Target, 40S ribosomal protein S19 from Euryarchaeota: MQKRQIDIVKNHILRRFLNKTMIGMNYVNRQNIHVKKIGGDIVQKAIDELIKDGFLETHHKDCISINPRMLKSIGEHLEKS

Starting antibody Fv, with VH and VL each numbered sequentially: VH: EVQLVQSGAEVKKPGSSVKVSCKASGGTFSDYVISWVRQAPGQGLEWMGGIDPYDGNTNYAQKFQGRVTITADESTSTAYMELSSLRSEDTAVYYCARSDTSVLGFASWGQGTLVTVSS VL: NFMLTQPHSVSESPGKTVTISCTRSSGSIGSIAVYWYQQRPGSAPTTVIYRDDKRPSGVPDRFSGSIDSSSNSASLTISGLKTEDEADYYCQSLDLSVRSAVFGGGTKLTVL

Modelled complex:
Amino acid sequence: MQKRQIDIVKNHILRRFLNKTMIGMNYVNRQNIHVKKIGGDIVQKAIDELIKDGFLETHHKDCISINPRMLKSIGEHLEKS
Amino acid sequence: EVQLVQSGAEVKKPGSSVKVSCKASGGTFSDYVISWVRQAPGQGLEWMGGIDPYDGNTNYAQKFQGRVTITADESTSTAYMELSSLRSEDTAVYYCARSDTSVLGFASWGQGTLVTVSS
Amino acid sequence: NFMLTQPHSVSESPGKTVTISCTRSSGSIGSIAVYWYQQRPGSAPTTVIYRDDKRPSGVPDRFSGSIDSSSNSASLTISGLKTEDEADYYCQSLDLSVRSAVFGGGTKLTVL
């Protein structure tokens, strides 16, 4: 099964958020998220998918963080990737 | 598979600094946090801090804040831990450890580096 | 900040089963993953359980991990004890509030 480029970007974002402890009320503005050599529209689409997956939650319209209830599920997801 | 190989044992005088290296092989160096954990003789494991090699972001245990500096060099896949103002109670084996994919704990450990601080 | 408390030592005979506890002082043990490390004398730690109950490749299935919410503790269970299991065992979790790994004090397992 081929991995989509956006799936690689999604996993990268999750690792970044875990490492920086951007969980729950430790949120960041989604417009400040950049991934080397990846266009901003792909980054923002990856964020949209992560929210739809339930891995990220939204705050104040444009801010995001890891959903604390999903921490173990995120770990299992990244292991499979 | 990831392997972590550390620099050799060191003997230091009080008040000096030590810098221990940890070379990673296998895997993608920038994807995983490298942490440093020490163990004094006959004692348990004590986390000192860690670094995300992707952007150099660090986090340190409060006990070591101001004395420890952790760096990473992606081009050589090597992390470094420098501990300054050494005291005799800093005598310990220093381990590097690589996080697992969830960044919640450690998947791999280096062999350890004995640092002896003697007056 | 929380602490993880382990018994100082445990012992049991070859072929028997031992359980090593790891009790969290504040906040829920189940709120984040628990890892277990084995350290034989003179050696670096090795991971024997990750994310509560999973074994890395190469770790025998006689090693198992569990979580008990009612006692706020994690457990490492080793069945069919072998003399090679004689080691120090550490539990570990992550304190998200200060982004720090927290280790238990360690348990010395003696196989008599």

All structures and effects on binding were computed predictions, not measurements.

## Mutant 1

The starting design, as the initial template, received asparagine in place of both VH Asp55 and VL Arg99. Asp55 had formed salt bridges with target Arg16 and Lys20, while Arg99 had hydrogen-bonded to the target's Asn19 backbone and rested against its Lys20 and Thr21. The mutant was expected to be a far weaker binder. No reliable complex emerged, perhaps because charge pairing was lost, but neither mutation could be blamed alone.

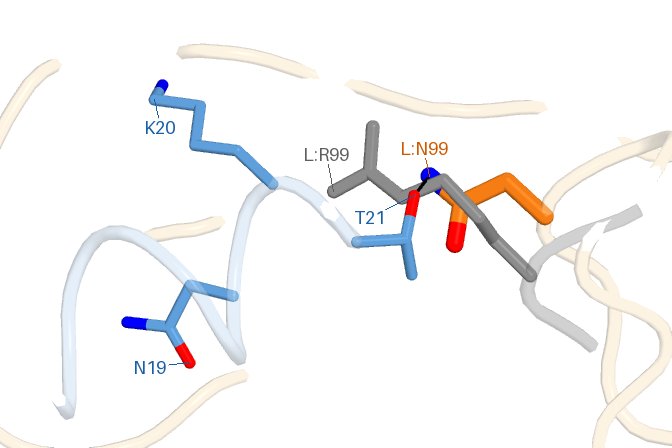
Asparagine (orange) in place of VL Arg99 (gray), with target Asn19, Lys20 and Thr21 (blue). Each close-up shows one of several predicted models, with close polar atoms joined by dashes; a bond that most other predictions lack is treated as absent in the text.

## Mutant 2

Aspartate was introduced in place of VL Gly30, which had no persistent target contact. Predicted binding was essentially unchanged. The aspartate also found no lasting partner, which probably explained the result.

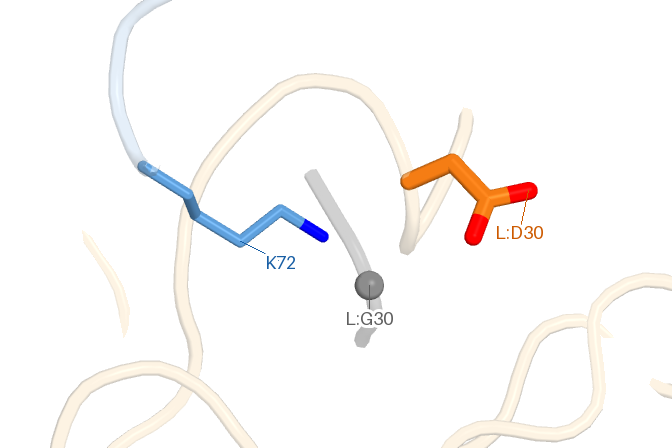
Aspartate in place of VL Gly30, with target Lys72.

## Mutant 3

This mutant combined glutamate in place of VH Asp52 with glycine in place of VL Arg99. Asp52 had formed a salt bridge with target Arg16 and a hydrogen bond with target Asn19, and Arg99 had contacted target Asn19 through Thr21. The pair was expected to hurt severely. The binder could not be placed reliably, possibly owing to the longer acid, the missing arginine or both.

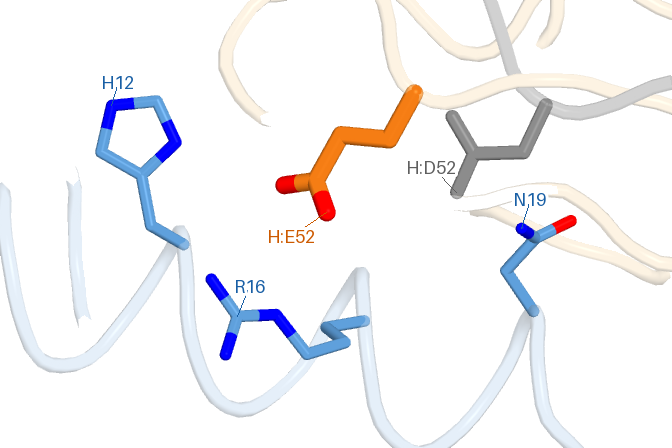
Glutamate in place of VH Asp52, with target His12, Arg16 and Asn19.

## Mutant 4

Lysine was tested in place of VL Tyr50, a framework residue that lay against target Glu79 and hydrogen-bonded to it. The mutation was expected neither to help nor to hurt. Lysine formed a salt bridge with the same glutamate, apparently an even trade.

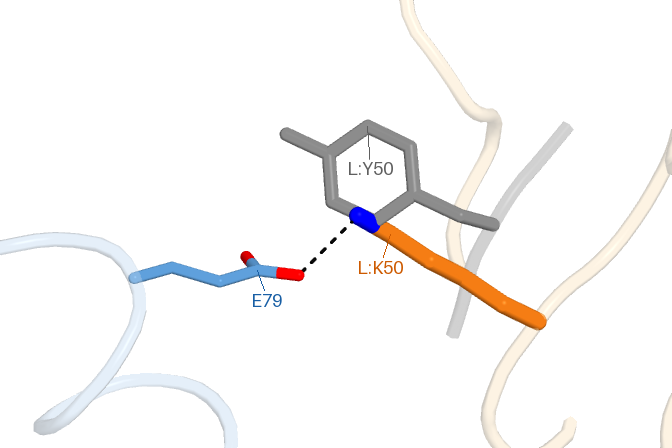
Lysine in place of VL Tyr50, with target Glu79.

## Mutant 5

Glutamine was put in place of VL Asp52, the salt-bridge partner of target Lys72. The expected result was a comparable binder. Glutamine kept no stable contact, suggesting that this bridge contributed little.

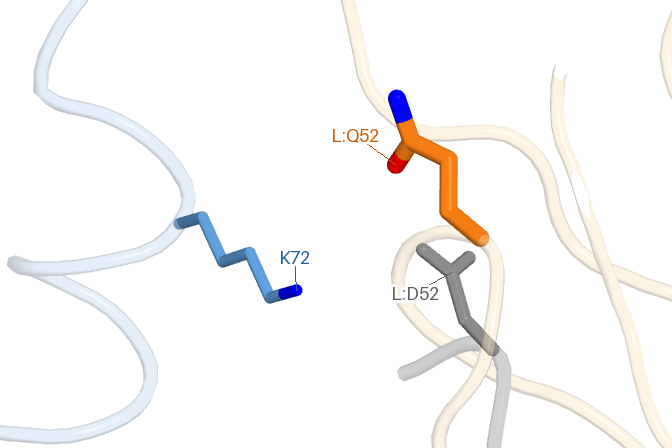
Glutamine in place of VL Asp52, with target Lys72.

## Mutant 6

This mutant carried arginine in place of VH Asp55, which had paired with target Arg16 and Lys20. It was expected to be a much weaker binder. No dependable binding orientation was found, plausibly because a positive side chain would repel those basic residues.

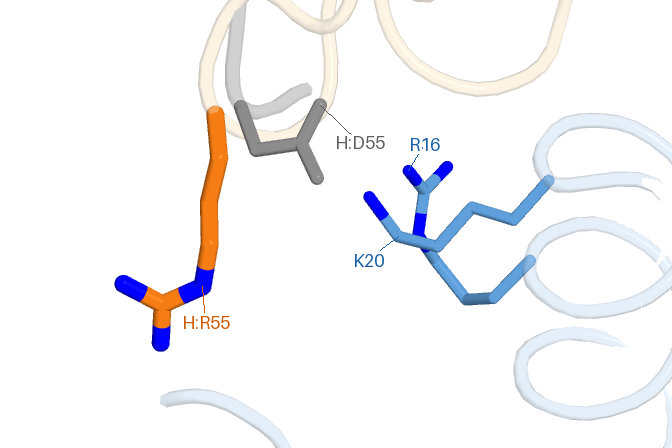
Arginine in place of VH Asp55, overlaid on the template's pose, with target Arg16 and Lys20.

## Mutant 7

Threonine was introduced in place of VH Asp31, which only grazed target Arg15. Little change in binding was expected. Threonine brushed target Arg15 and Asn19, probably too lightly to matter.

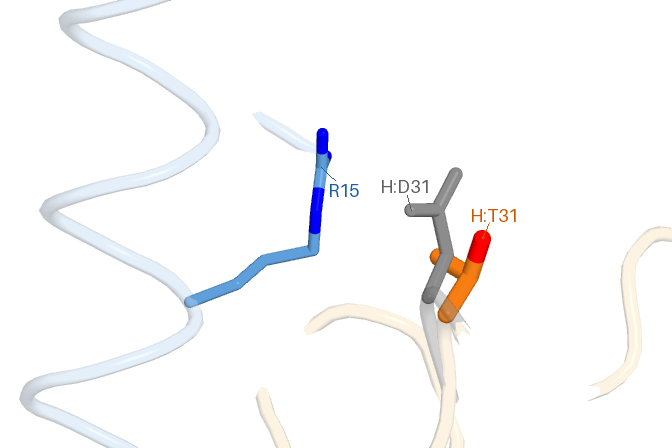
Threonine in place of VH Asp31, with target Arg15.

## Mutant 8

The same position, at the fringe of target Arg15, received asparagine in place of VH Asp31. The mutation was expected to be neutral. Asparagine leaned on target Arg15 and hydrogen-bonded through its backbone to target Asn19, but the contacts did not explain why no benefit followed. The starting design remained the template.

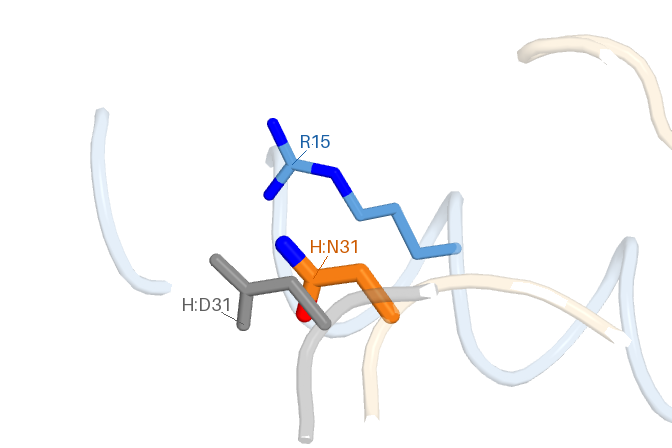
Asparagine in place of VH Asp31, with target Arg15.

## Mutant 9

In CDR-H3, isoleucine was tested in place of VH Ser102, which had made marginal contact with target Leu18 and Gly75. This mutant was expected to be a stronger binder and became the template.

Ile102 lay against target Asn19 and made a backbone hydrogen bond to it. VH Asn57 and Asn59 gained hydrogen bonds to that residue's backbone, and VH Thr101 met target Arg15. VH Val33 lost contact with target Asn19, and VL Lys54 lost its bridge to target Glu76. The branched side chain may have settled the loop in a shape that favored hydrogen bonding around Asn19.

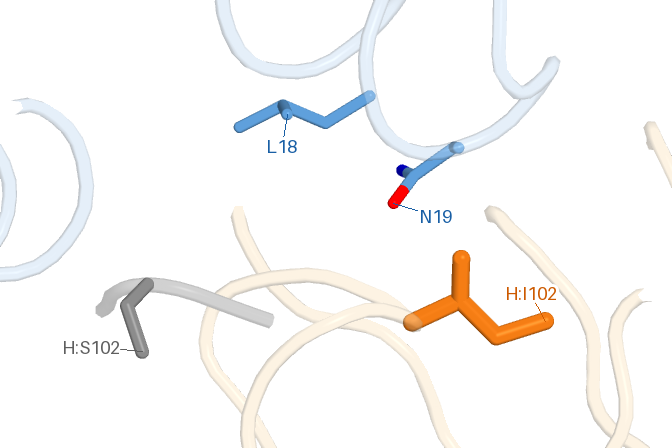
Isoleucine in place of VH Ser102, with target Leu18 and Asn19 and the earlier binder overlaid on the new pose.

## Mutant 10

Tyrosine was put in place of VH Asp52, which bridged to target Arg16 and hydrogen-bonded to target Asn19. The mutation was expected to hurt greatly. The ring touched target Arg16, Asn19 and Lys20 without those polar bonds, the binder shifted, and VH Asn57 and Asn59 lost their hydrogen bonds to the target. The site appeared to suit a small acid better than a bulky neutral ring.

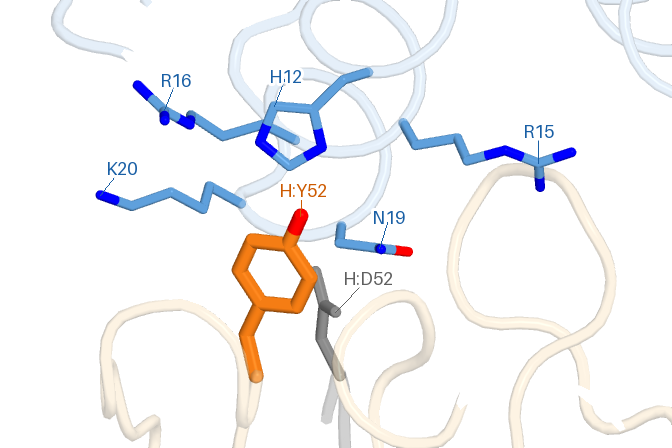
Tyrosine in place of VH Asp52, with target Arg16, Asn19 and Lys20 among the residues drawn.

## Mutant 11

This mutant had glutamate in place of VL Ile32, which lightly touched target Leu71 and Lys72. A weaker binder was expected. Glutamate remained just as peripheral and formed no salt bridge, while VH Asn59 lost its bond to target Asn19. A charge beside the leucine may have been unfavorable, although the local contacts gave no clear reason.

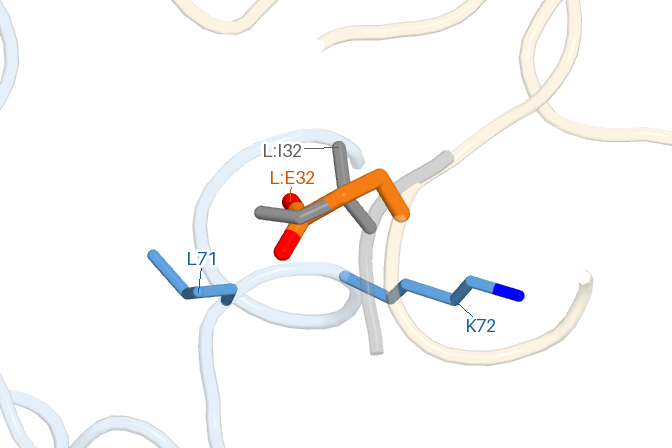
Glutamate in place of VL Ile32, with target Leu71 and Lys72.

## Mutant 12

Methionine in place of VH Thr101 was combined with asparagine in place of VH Ile102. Thr101 had rested on target Arg15 and Leu18, and Ile102 had engaged target Asn19. Together the mutations were expected to hurt.

The binder moved, bringing Met101 against target Leu78 and Glu79 and Asn102 against target Leu18. VH Asp52, Asn57 and Asn59 lost their hydrogen bonds to target Asn19. These losses probably outweighed the gains, which included a bridge from VH Asp52 to target Lys20, but the mutations' effects could not be separated.

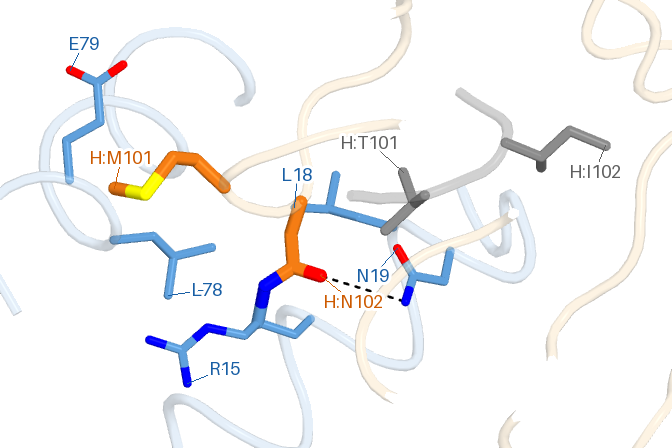
Methionine and asparagine in place of VH Thr101 and Ile102, with target Arg15, Leu18, Asn19, Leu78 and Glu79 and the earlier binder overlaid on the new pose.

## Mutant 13

Leucine was introduced in place of VH Asp55, which in this template paired with target Lys20. The mutant was expected to be a far weaker binder. It yielded no credible complex, consistent with a need for negative charge that leucine, like asparagine and arginine, could not meet.

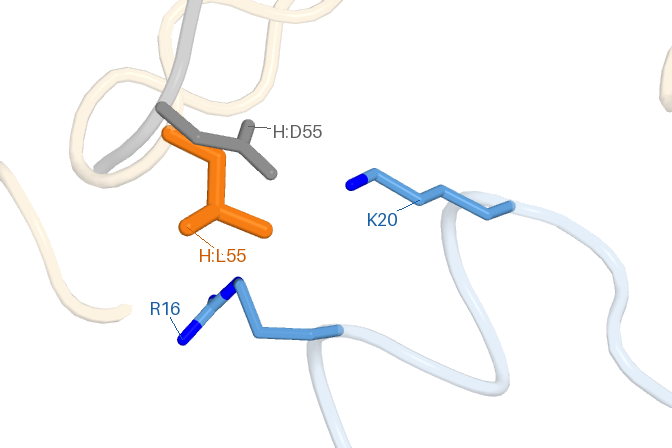
Leucine in place of VH Asp55, overlaid on the template's pose, with target Arg16 and Lys20.

## Mutant 14

Phenylalanine was tested in place of VH Leu104, which sat against target Gly75. The mutation was expected to help and joined VH Ile102 in the template. Phenylalanine kept the contact, and VH Asp100 gained a salt bridge with target Arg15. The flat ring may have better covered the helix surface left open by glycine.

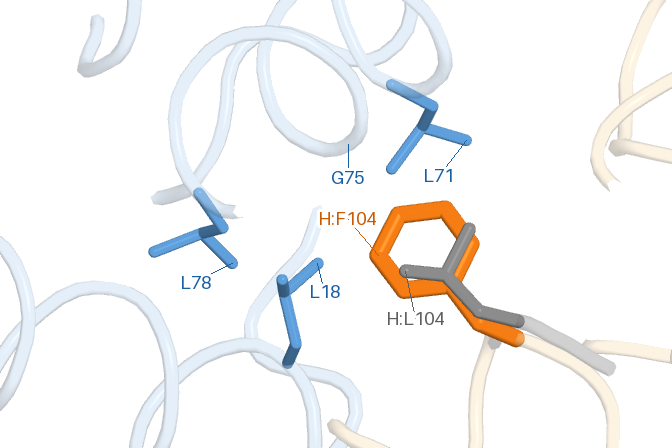
Phenylalanine in place of VH Leu104, with target Leu18, Leu71, Gly75 and Leu78.

## Mutant 15

Glutamine in place of VH Asp100 accompanied phenylalanine in place of VL Leu94. Asp100 had bridged to target Arg15, whereas Leu94 had no consistent target contact. The mutant was expected to be a stronger binder, and both mutations were kept.

Gln100 hydrogen-bonded to the backbone of target Leu78, and Phe94 reached target Thr21. VH Asp31 took over the bridge to target Arg15, and VH Phe104 added contact with target Leu18. Broader packing with preserved charge pairing was a likely reason, although neither mutation was tested alone.

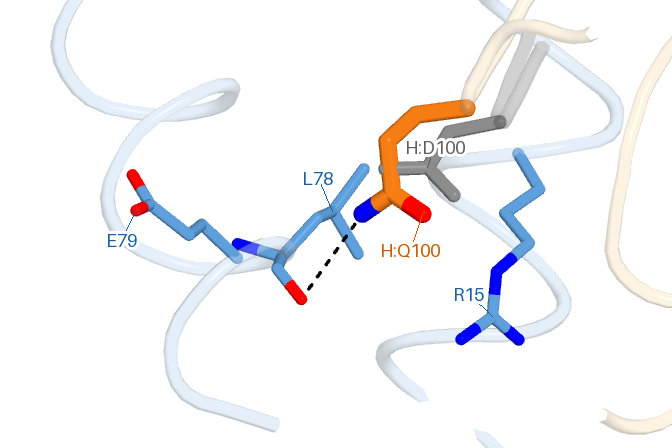
Glutamine in place of VH Asp100, with target Arg15, Leu78 and Glu79.

## Best design and target preferences

Mutant 15, carrying VH Gln100, Ile102 and Phe104 and VL Phe94, ranked highest and was expected to be a far stronger binder than the starting design.

Its sequence: VH: EVQLVQSGAEVKKPGSSVKVSCKASGGTFSDYVISWVRQAPGQGLEWMGGIDPYDGNTNYAQKFQGRVTITADESTSTAYMELSSLRSEDTAVYYCARSQTIVFGFASWGQGTLVTVSS VL: NFMLTQPHSVSESPGKTVTISCTRSSGSIGSIAVYWYQQRPGSAPTTVIYRDDKRPSGVPDRFSGSIDSSSNSASLTISGLKTEDEADYYCQSFDLSVRSAVFGGGTKLTVL

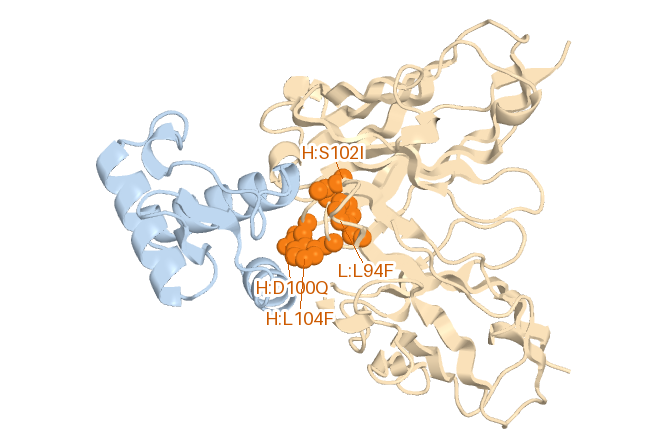
The final complex, with the target pale blue, the binder pale orange and side chains that differ from the start as orange spheres.

The predictions favored short acidic side chains at VH 52 and 55, facing target Arg16 and Lys20, and hydrogen bonds around target Asn19 from VH Asp52, Asn57, Asn59 and the Ile102 backbone. They also favored hydrophobic bulk in CDR-H3, with isoleucine at VH 102 and phenylalanine at VH 104, the latter against target Leu18 and Gly75. VH Gln100 and VL Phe94 were favored as a pair.

VH 31 and VL 30, 50 and 52 tolerated the mutations tried in the starting design. The predictions argued against glutamate at VL 32, against combining VH Met101 with Asn102, and most strongly against removing the negative charge at VH 52 or 55.